# A helical minibinder against a RelE/StbE family toxin

The surface covered by the binder centers on a target helix bearing small polar and hydrophobic side chains. Arginine and lysine line one edge, while aromatic residues and glutamines line the other. The target is a bacterial mRNA interferase toxin of the RelE/StbE family, from a type II toxin-antitoxin system.

Target sequence: MWNRKKNISEIINQINNQSKPYQLGKTNYFLRNSNKLLHKNIRQSVLVSTLYLLVNNPNEPSLYTHKLSFRDHISSKINKKYRLIWYYSKKTPKTIILIDIGNHDNVY

Starting binder, 72 residues: MSDEKMDEILDAMFENASKGPEAVAEVVRELLEKSDDELDDDDIIRLAAFYMYINGGKPEIFKELKELLKSQ

Predicted complex (target, then binder):
Amino acid sequence: MWNRKKNISEIINQINNQSKPYQLGKTNYFLRNSNKLLHKNIRQSVLVSTLYLLVNNPNEPSLYTHKLSFRDHISSKINKKYRLIWYYSKKTPKTIILIDIGNHDNVY
Amino acid sequence: MSDEKMDEILDAMFENASKGPEAVAEVVRELLEKSDDELDDDDIIRLAAFYMYINGGKPEIFKELKELLKSQ
């Protein structure tokens, strides 16, 4: 089951079906951009481990989580090249809204 | 540790997950002995998080593998 290639929505749904402190939401932009990268530039296992760490503890040191200067956007490390951009939902408690996957060289 | 080595370890961990956490820790150790790479604390956390995810998200699974990997 794990080694079947999944799209971004399937990954988010599987994580949200497990017991953990945070739930994941996403923007339409996130879905489009991350699906371009998944299975090409970013392995499923790497993205899953990142998202799972995030929903269990956004401040986990290995994520190098930090606020960006724009609004309430927050960056967490996926790997050397890529960063996950997100924010805490103001409307729904205990919810992380995924916005983008950006290349580290582009300031994230 | 390199992104490519981490991917290799995560794939091997998945392939051996049904054998239990001690077998998984041994496979990780064997892969590291074949190279000059070492696990730092951040690496251990990512491996334990992945293992917990593939085993249904139970927190005791995370702690069990984390301790096995640190005892190396």

The binder's first helix faces the basic edge, at target R43 and K80, and its third helix runs past target L53 toward Q18. All structures and binding outcomes here are computed, with none measured experimentally. Mutations are always in the binder, and each mutant is built on and compared with the best design so far.

## The two contact helices

The first mutant combines R to T at position 46 with Y to W at position 53. R46 hydrogen-bonds to target T50, S62 and K77, while Y53 lies among target W2, I15, V48 and Y52 and bonds to Q14. The mutant is predicted to bind worse and is dropped. It has no reliable pose, but threonine may be too short for arginine's bonds, and tryptophan lacks tyrosine's hydroxyl.

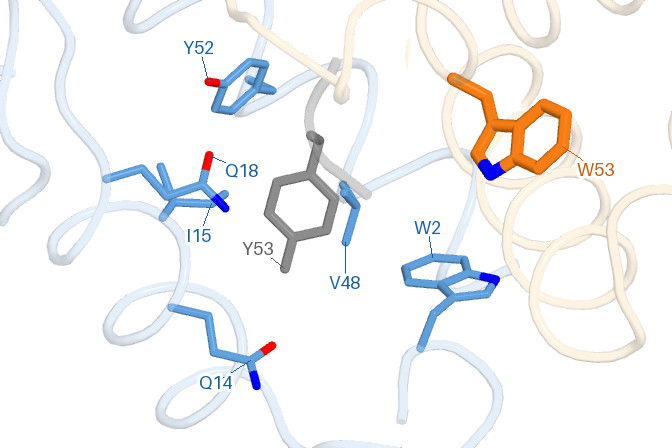
Y to W at position 53, overlaid on the earlier pose, with the old side chain gray, the new one orange and target W2, Q14, I15, Q18, V48 and Y52 blue. Throughout, dashed lines are the polar contacts of just the one model drawn; some don't hold up in repeat predictions, and the text doesn't count them.

D to E at position 7 lengthens an acid paired with target R43, and A to S at position 49 alters a contact with target L53. This mutant scores far above the start and becomes the best design so far. E7 keeps the salt bridge and also reaches target V46 and N79, whereas the serine has no stable partner. Glutamate's reach is a plausible cause, although the mutations are not tested separately.

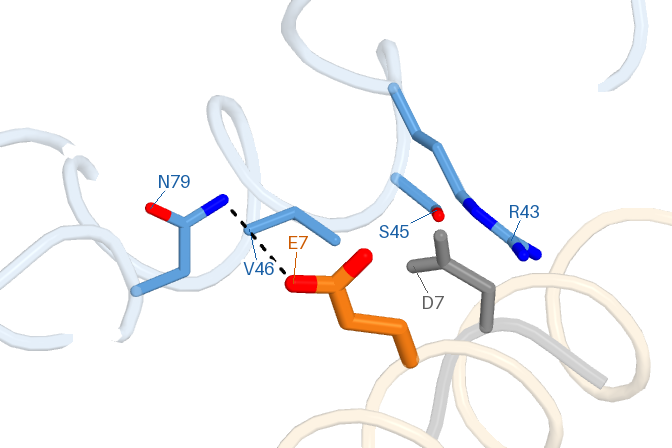
D to E at position 7, with target R43, S45, V46 and N79.

## The first helix and the basic edge

D to V at position 3 comes with E to W at position 8. D3 now pairs with target K77 and bonds to the K80 backbone, while E8 only grazes target R43. The calculation strongly disfavors the pair. V3 rests against target N79 and W8 remains peripheral, so losing aspartate's polar contacts is the likelier cost.

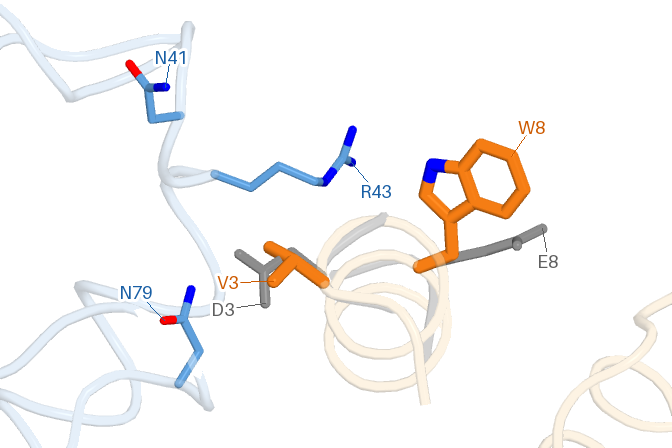
D to V at position 3 and E to W at position 8, near target N41, R43 and N79, with the old binder overlaid on the new pose.

D to L at position 3 and E to Y at position 7 replace the partners of target K77 and R43. The predicted effect is strongly negative. The binder cannot be placed with confidence, perhaps because neither new residue complements the positive charge.

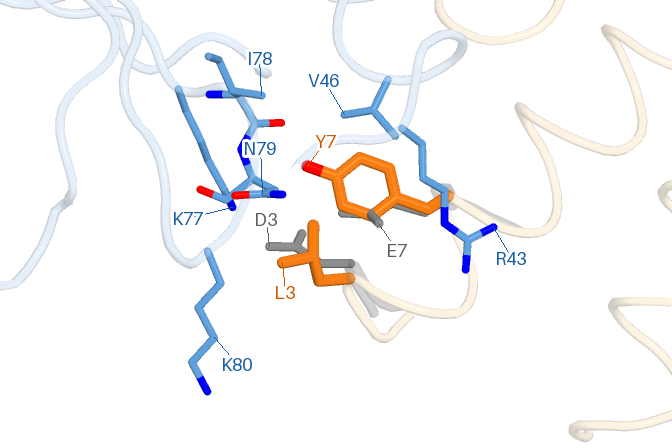
D to L at position 3 and E to Y at position 7, overlaid on the earlier pose, near target R43, V46, K77, N79 and K80.

E to D at position 7 shortens the partner of target R43 and N79, while L to K at position 10 replaces a leucine lying on target V46 and S49. The mutant scores far lower. No dependable pose emerges; shorter reach and a partly buried lysine could both contribute.

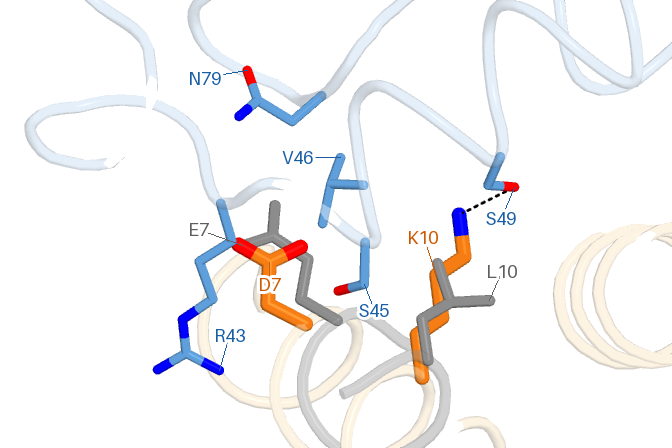
E to D at position 7 and L to K at position 10, with target R43, S45, V46, S49 and N79.

D to Y at position 3 changes the acid facing target K77, and I to W at position 54 enlarges a residue touching target W2. Together they are expected to reduce affinity greatly. Y3 bonds to target N41 and N79, and W54 adds target Y52, but these contacts apparently cannot replace the salt bridge and E7's lost bond to target N79.

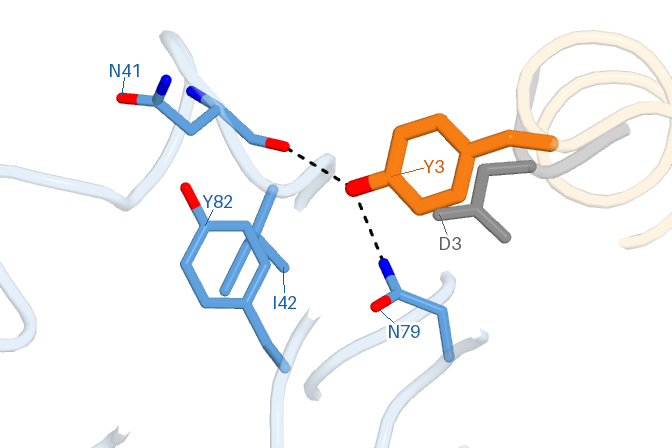
D to Y at position 3, near target N41, I42, N79 and Y82, with the old binder overlaid on the new pose.

## The central helix and its flanks

L to A at position 10 trims the side chain over target V46 and S49, and I to L at position 54 reshapes the one beside target W2. Predicted binding is about unchanged, and neither is kept. L54 still meets target W2, but the binder shifts, trading the D3 and E7 salt bridges for hydrogen bonds that may compensate.

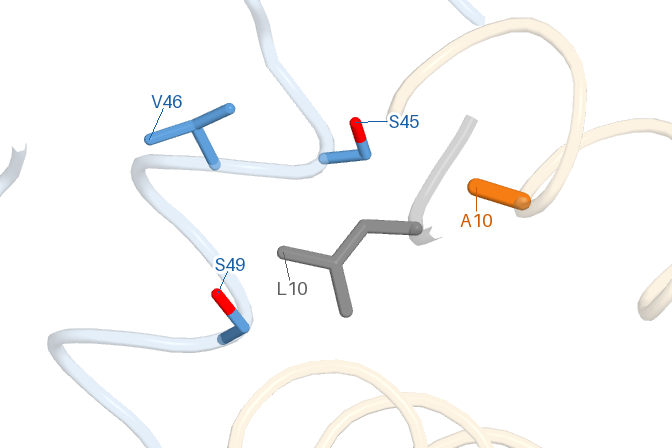
L to A at position 10, with target S45, V46 and S49.

E to F at position 7 replaces the partner of target R43, and Y to M at position 53 removes a tyrosine now contacting target Q18, Y52 and N56. The mutant is predicted to bind far worse. Its placement is uncertain, possibly because polar contacts go from both ends of the interface.

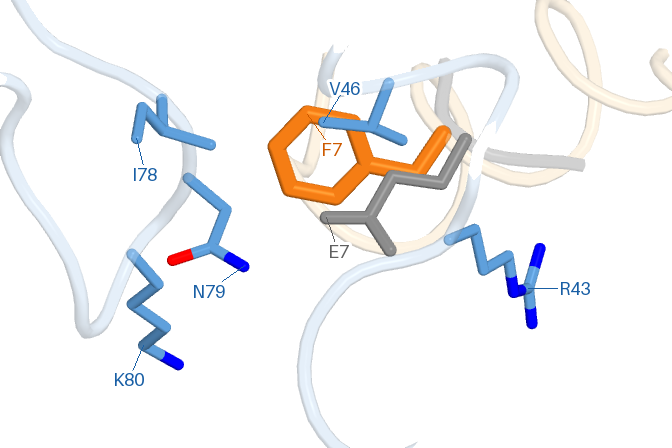
E to F at position 7, with target R43, V46, I78, N79 and K80.

D to Q at position 3 neutralizes the partner of target K77, while L to Y at position 10 enlarges the residue on target V46 and S49. This combination is heavily disfavored by the calculation. In a shifted pose, Q3 only brushes target N41 and Y10 lies on target S45 and V46. Lost charge or added bulk may displace the helix.

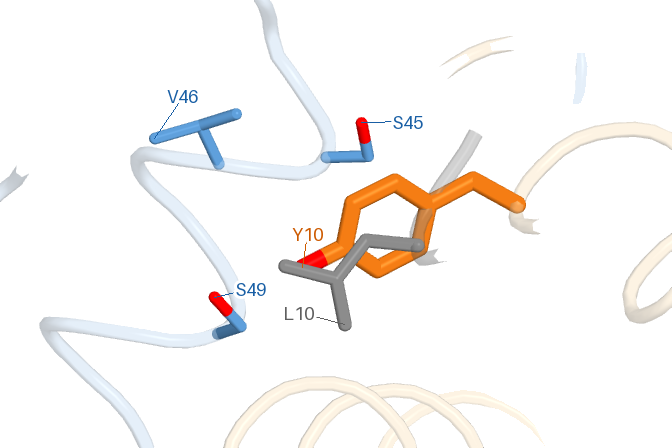
L to Y at position 10, with target S45, V46 and S49.

L to K at position 10 and F to E at position 50 change residues that together cover target V46, V48 and S49. The mutant scores far below the best design so far. It has no convincing pose, as might follow from burying charges against valines.

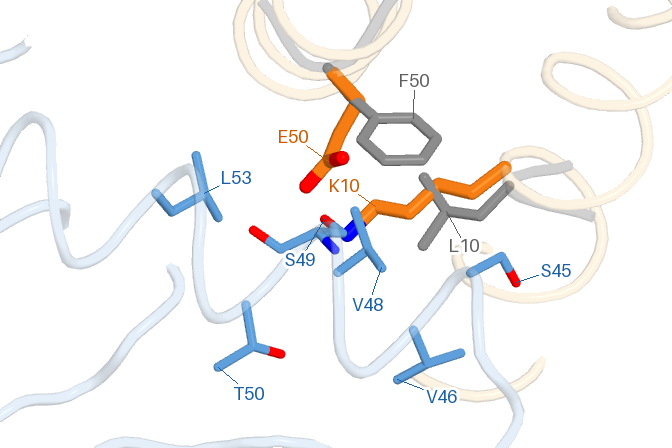
L to K at position 10 and F to E at position 50, overlaid on the earlier pose, near target S45, V46, V48 and S49.

## The rim and the basic edge

E to S at position 8 and E to K at position 30 alter outlying residues: E8 grazes target R43, and E30, in the second helix, has no lasting target contact. The pair is expected to enhance affinity greatly, and both are carried forward. Neither new residue engages the target appreciably, although E7 gains a backbone bond to target R43 and M52 meets target Y52. The contacts do not explain so large a gain.

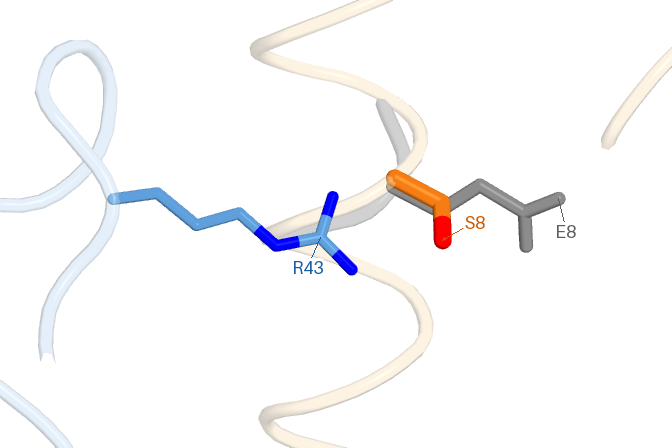
E to S at position 8, with target R43.

D to Y at position 3 and E to P at position 7 remove the salt bridges to target K77 and R43. Predicted binding falls sharply. The binder sits differently, with neither new residue in stable contact. Besides the lost charges, proline probably disturbs the helix.

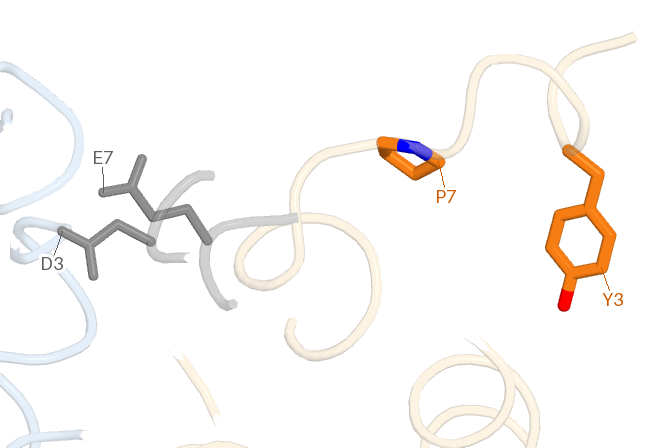
D to Y at position 3 and E to P at position 7, with the old binder overlaid on the new pose and no target residue near enough to draw.

S to E at position 8 restores glutamate near target R43, and M to Q at position 52 changes a residue resting on target Y52. The predicted effect is roughly neutral, so S8 and M52 stay. Q52 keeps that contact and E8 remains marginal. This hints that K30 drives the earlier gain, unless Q52 masks a cost of the reversal.

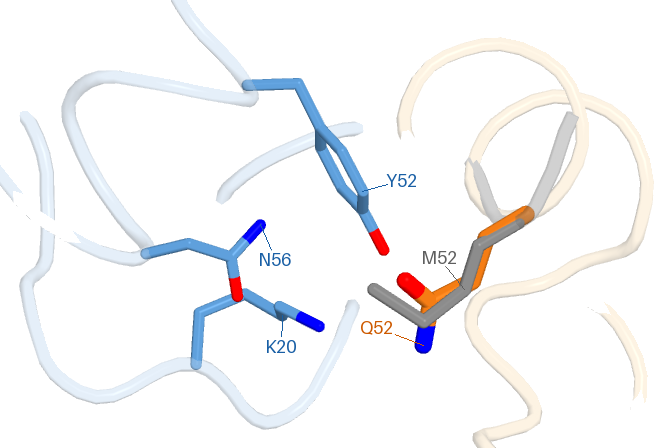
M to Q at position 52, with target K20, Y52 and N56.

## The surface between target S49 and K77

L to F at position 10 accompanies R to K at position 46. L10 covers target S45, V46 and S49, and R46 bonds to target S49, T50 and S62. The calculation strongly disfavors this mutant. F10 retains only target S45, while K46 touches target L53 and bonds to target S49 through its own backbone. Lysine probably cannot reproduce the bonds of arginine's branched tip, though phenylalanine may share the cost.

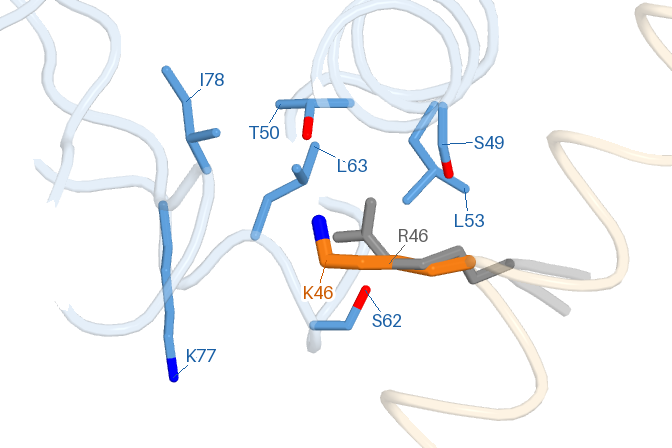
R to K at position 46, with target S49, T50, L53 and S62.

R to Y at position 46 alters the same network, and Y to F at position 53 takes the hydroxyl from a residue bonded to target Q14. The mutant is predicted to bind far worse. Without a trustworthy pose, lost hydrogen bonding is only a possible explanation.

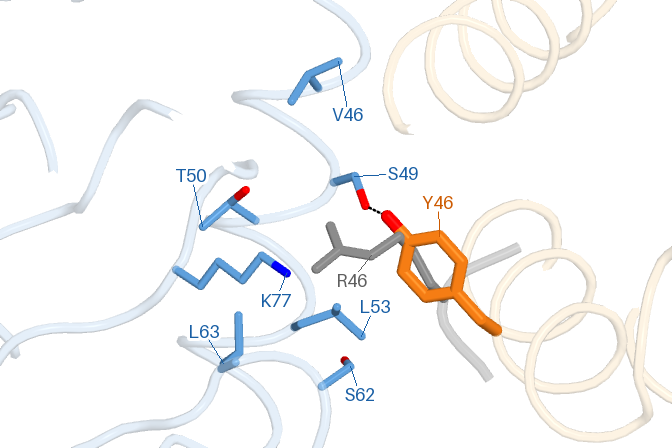
R to Y at position 46, with target S49, T50, L53, S62 and K77.

D to E at position 3 lengthens the partner of target K77, and S to A at position 49 reverts a serine that skims target Y52 and L53. The predicted effect is large and negative. A49 again lies against target L53, while E3 holds target N79 and K80 but loses the salt bridge, suggesting that length matters as well as charge.

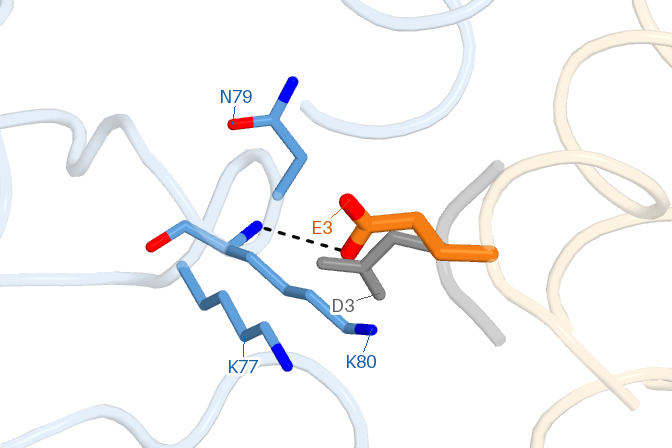
D to E at position 3, with target K77, N79 and K80.

R to D at position 46 reverses the charge beside target T50 and S62, while S to L at position 49 adds bulk near target Y52 and L53. The mutant scores far lower. No pose is well defined; aspartate is probably too short for arginine's bonds and may be repelled by target E60.

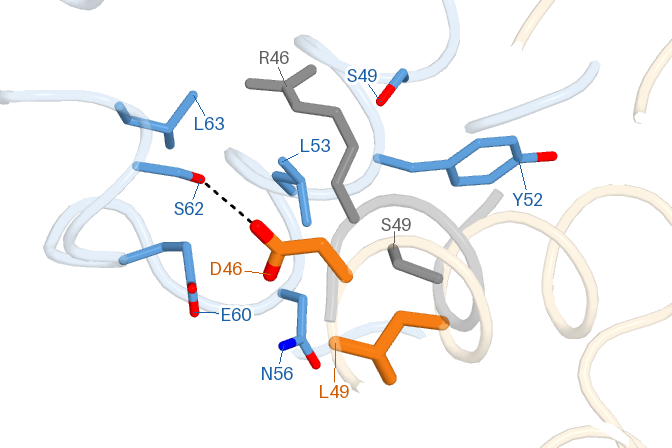
R to D at position 46 and S to L at position 49, with target S49, Y52, L53, E60 and S62.

D to E at position 3 and L to F at position 10 enlarge the residues contacting target K77 and the central helix, respectively. They are expected to reduce affinity substantially. F10 keeps leucine's partners, but E3 again lacks the salt bridge. The recurrence points toward position 3 without excluding a cost from phenylalanine.

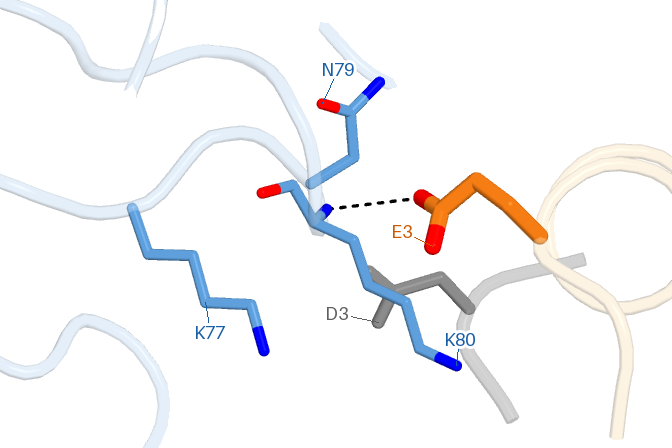
D to E at position 3, beside target K77, N79 and K80.

## The interface as a whole

The best design overall scores far above the start and has a confidently predicted interface. It carries D to E at position 7, E to S at position 8, E to K at position 30 and A to S at position 49.

Final sequence: MSDEKMESILDAMFENASKGPEAVAEVVRKLLEKSDDELDDDDIIRLASFYMYINGGKPEIFKELKELLKSQ

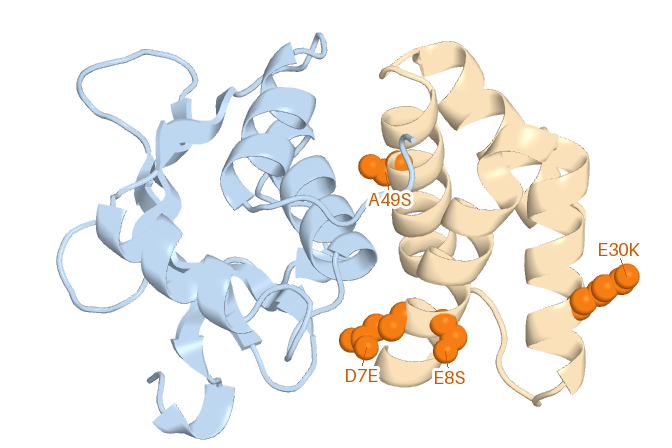
The final complex, with the target pale blue, the binder pale orange and side chains that differ from the start as orange spheres.

The predictions favor acids of particular lengths along the basic edge: aspartate at position 3 for target K77 and K80, and glutamate at position 7 for target R43 and N79, supported by the unvaried binder D11. Over the central helix they favor hydrophobic residues at positions 10 and 50, with a hydrogen-bonding arginine at 46. At the far end, they favor tyrosine at 53, which combines ring packing with a bond to target Q14. Binder S8, K30 and S49 belong to the favored combination, although their roles are unclear.

Because all mutations come in pairs, these individual preferences remain inferences. Alanine at 10, glutamine at 52 and leucine at 54 appear tolerated. The predictions disfavor removing or resizing the acids at 3 and 7, placing a charge at 10 or 50, putting an aromatic ring at 10, and replacing binder R46 or Y53.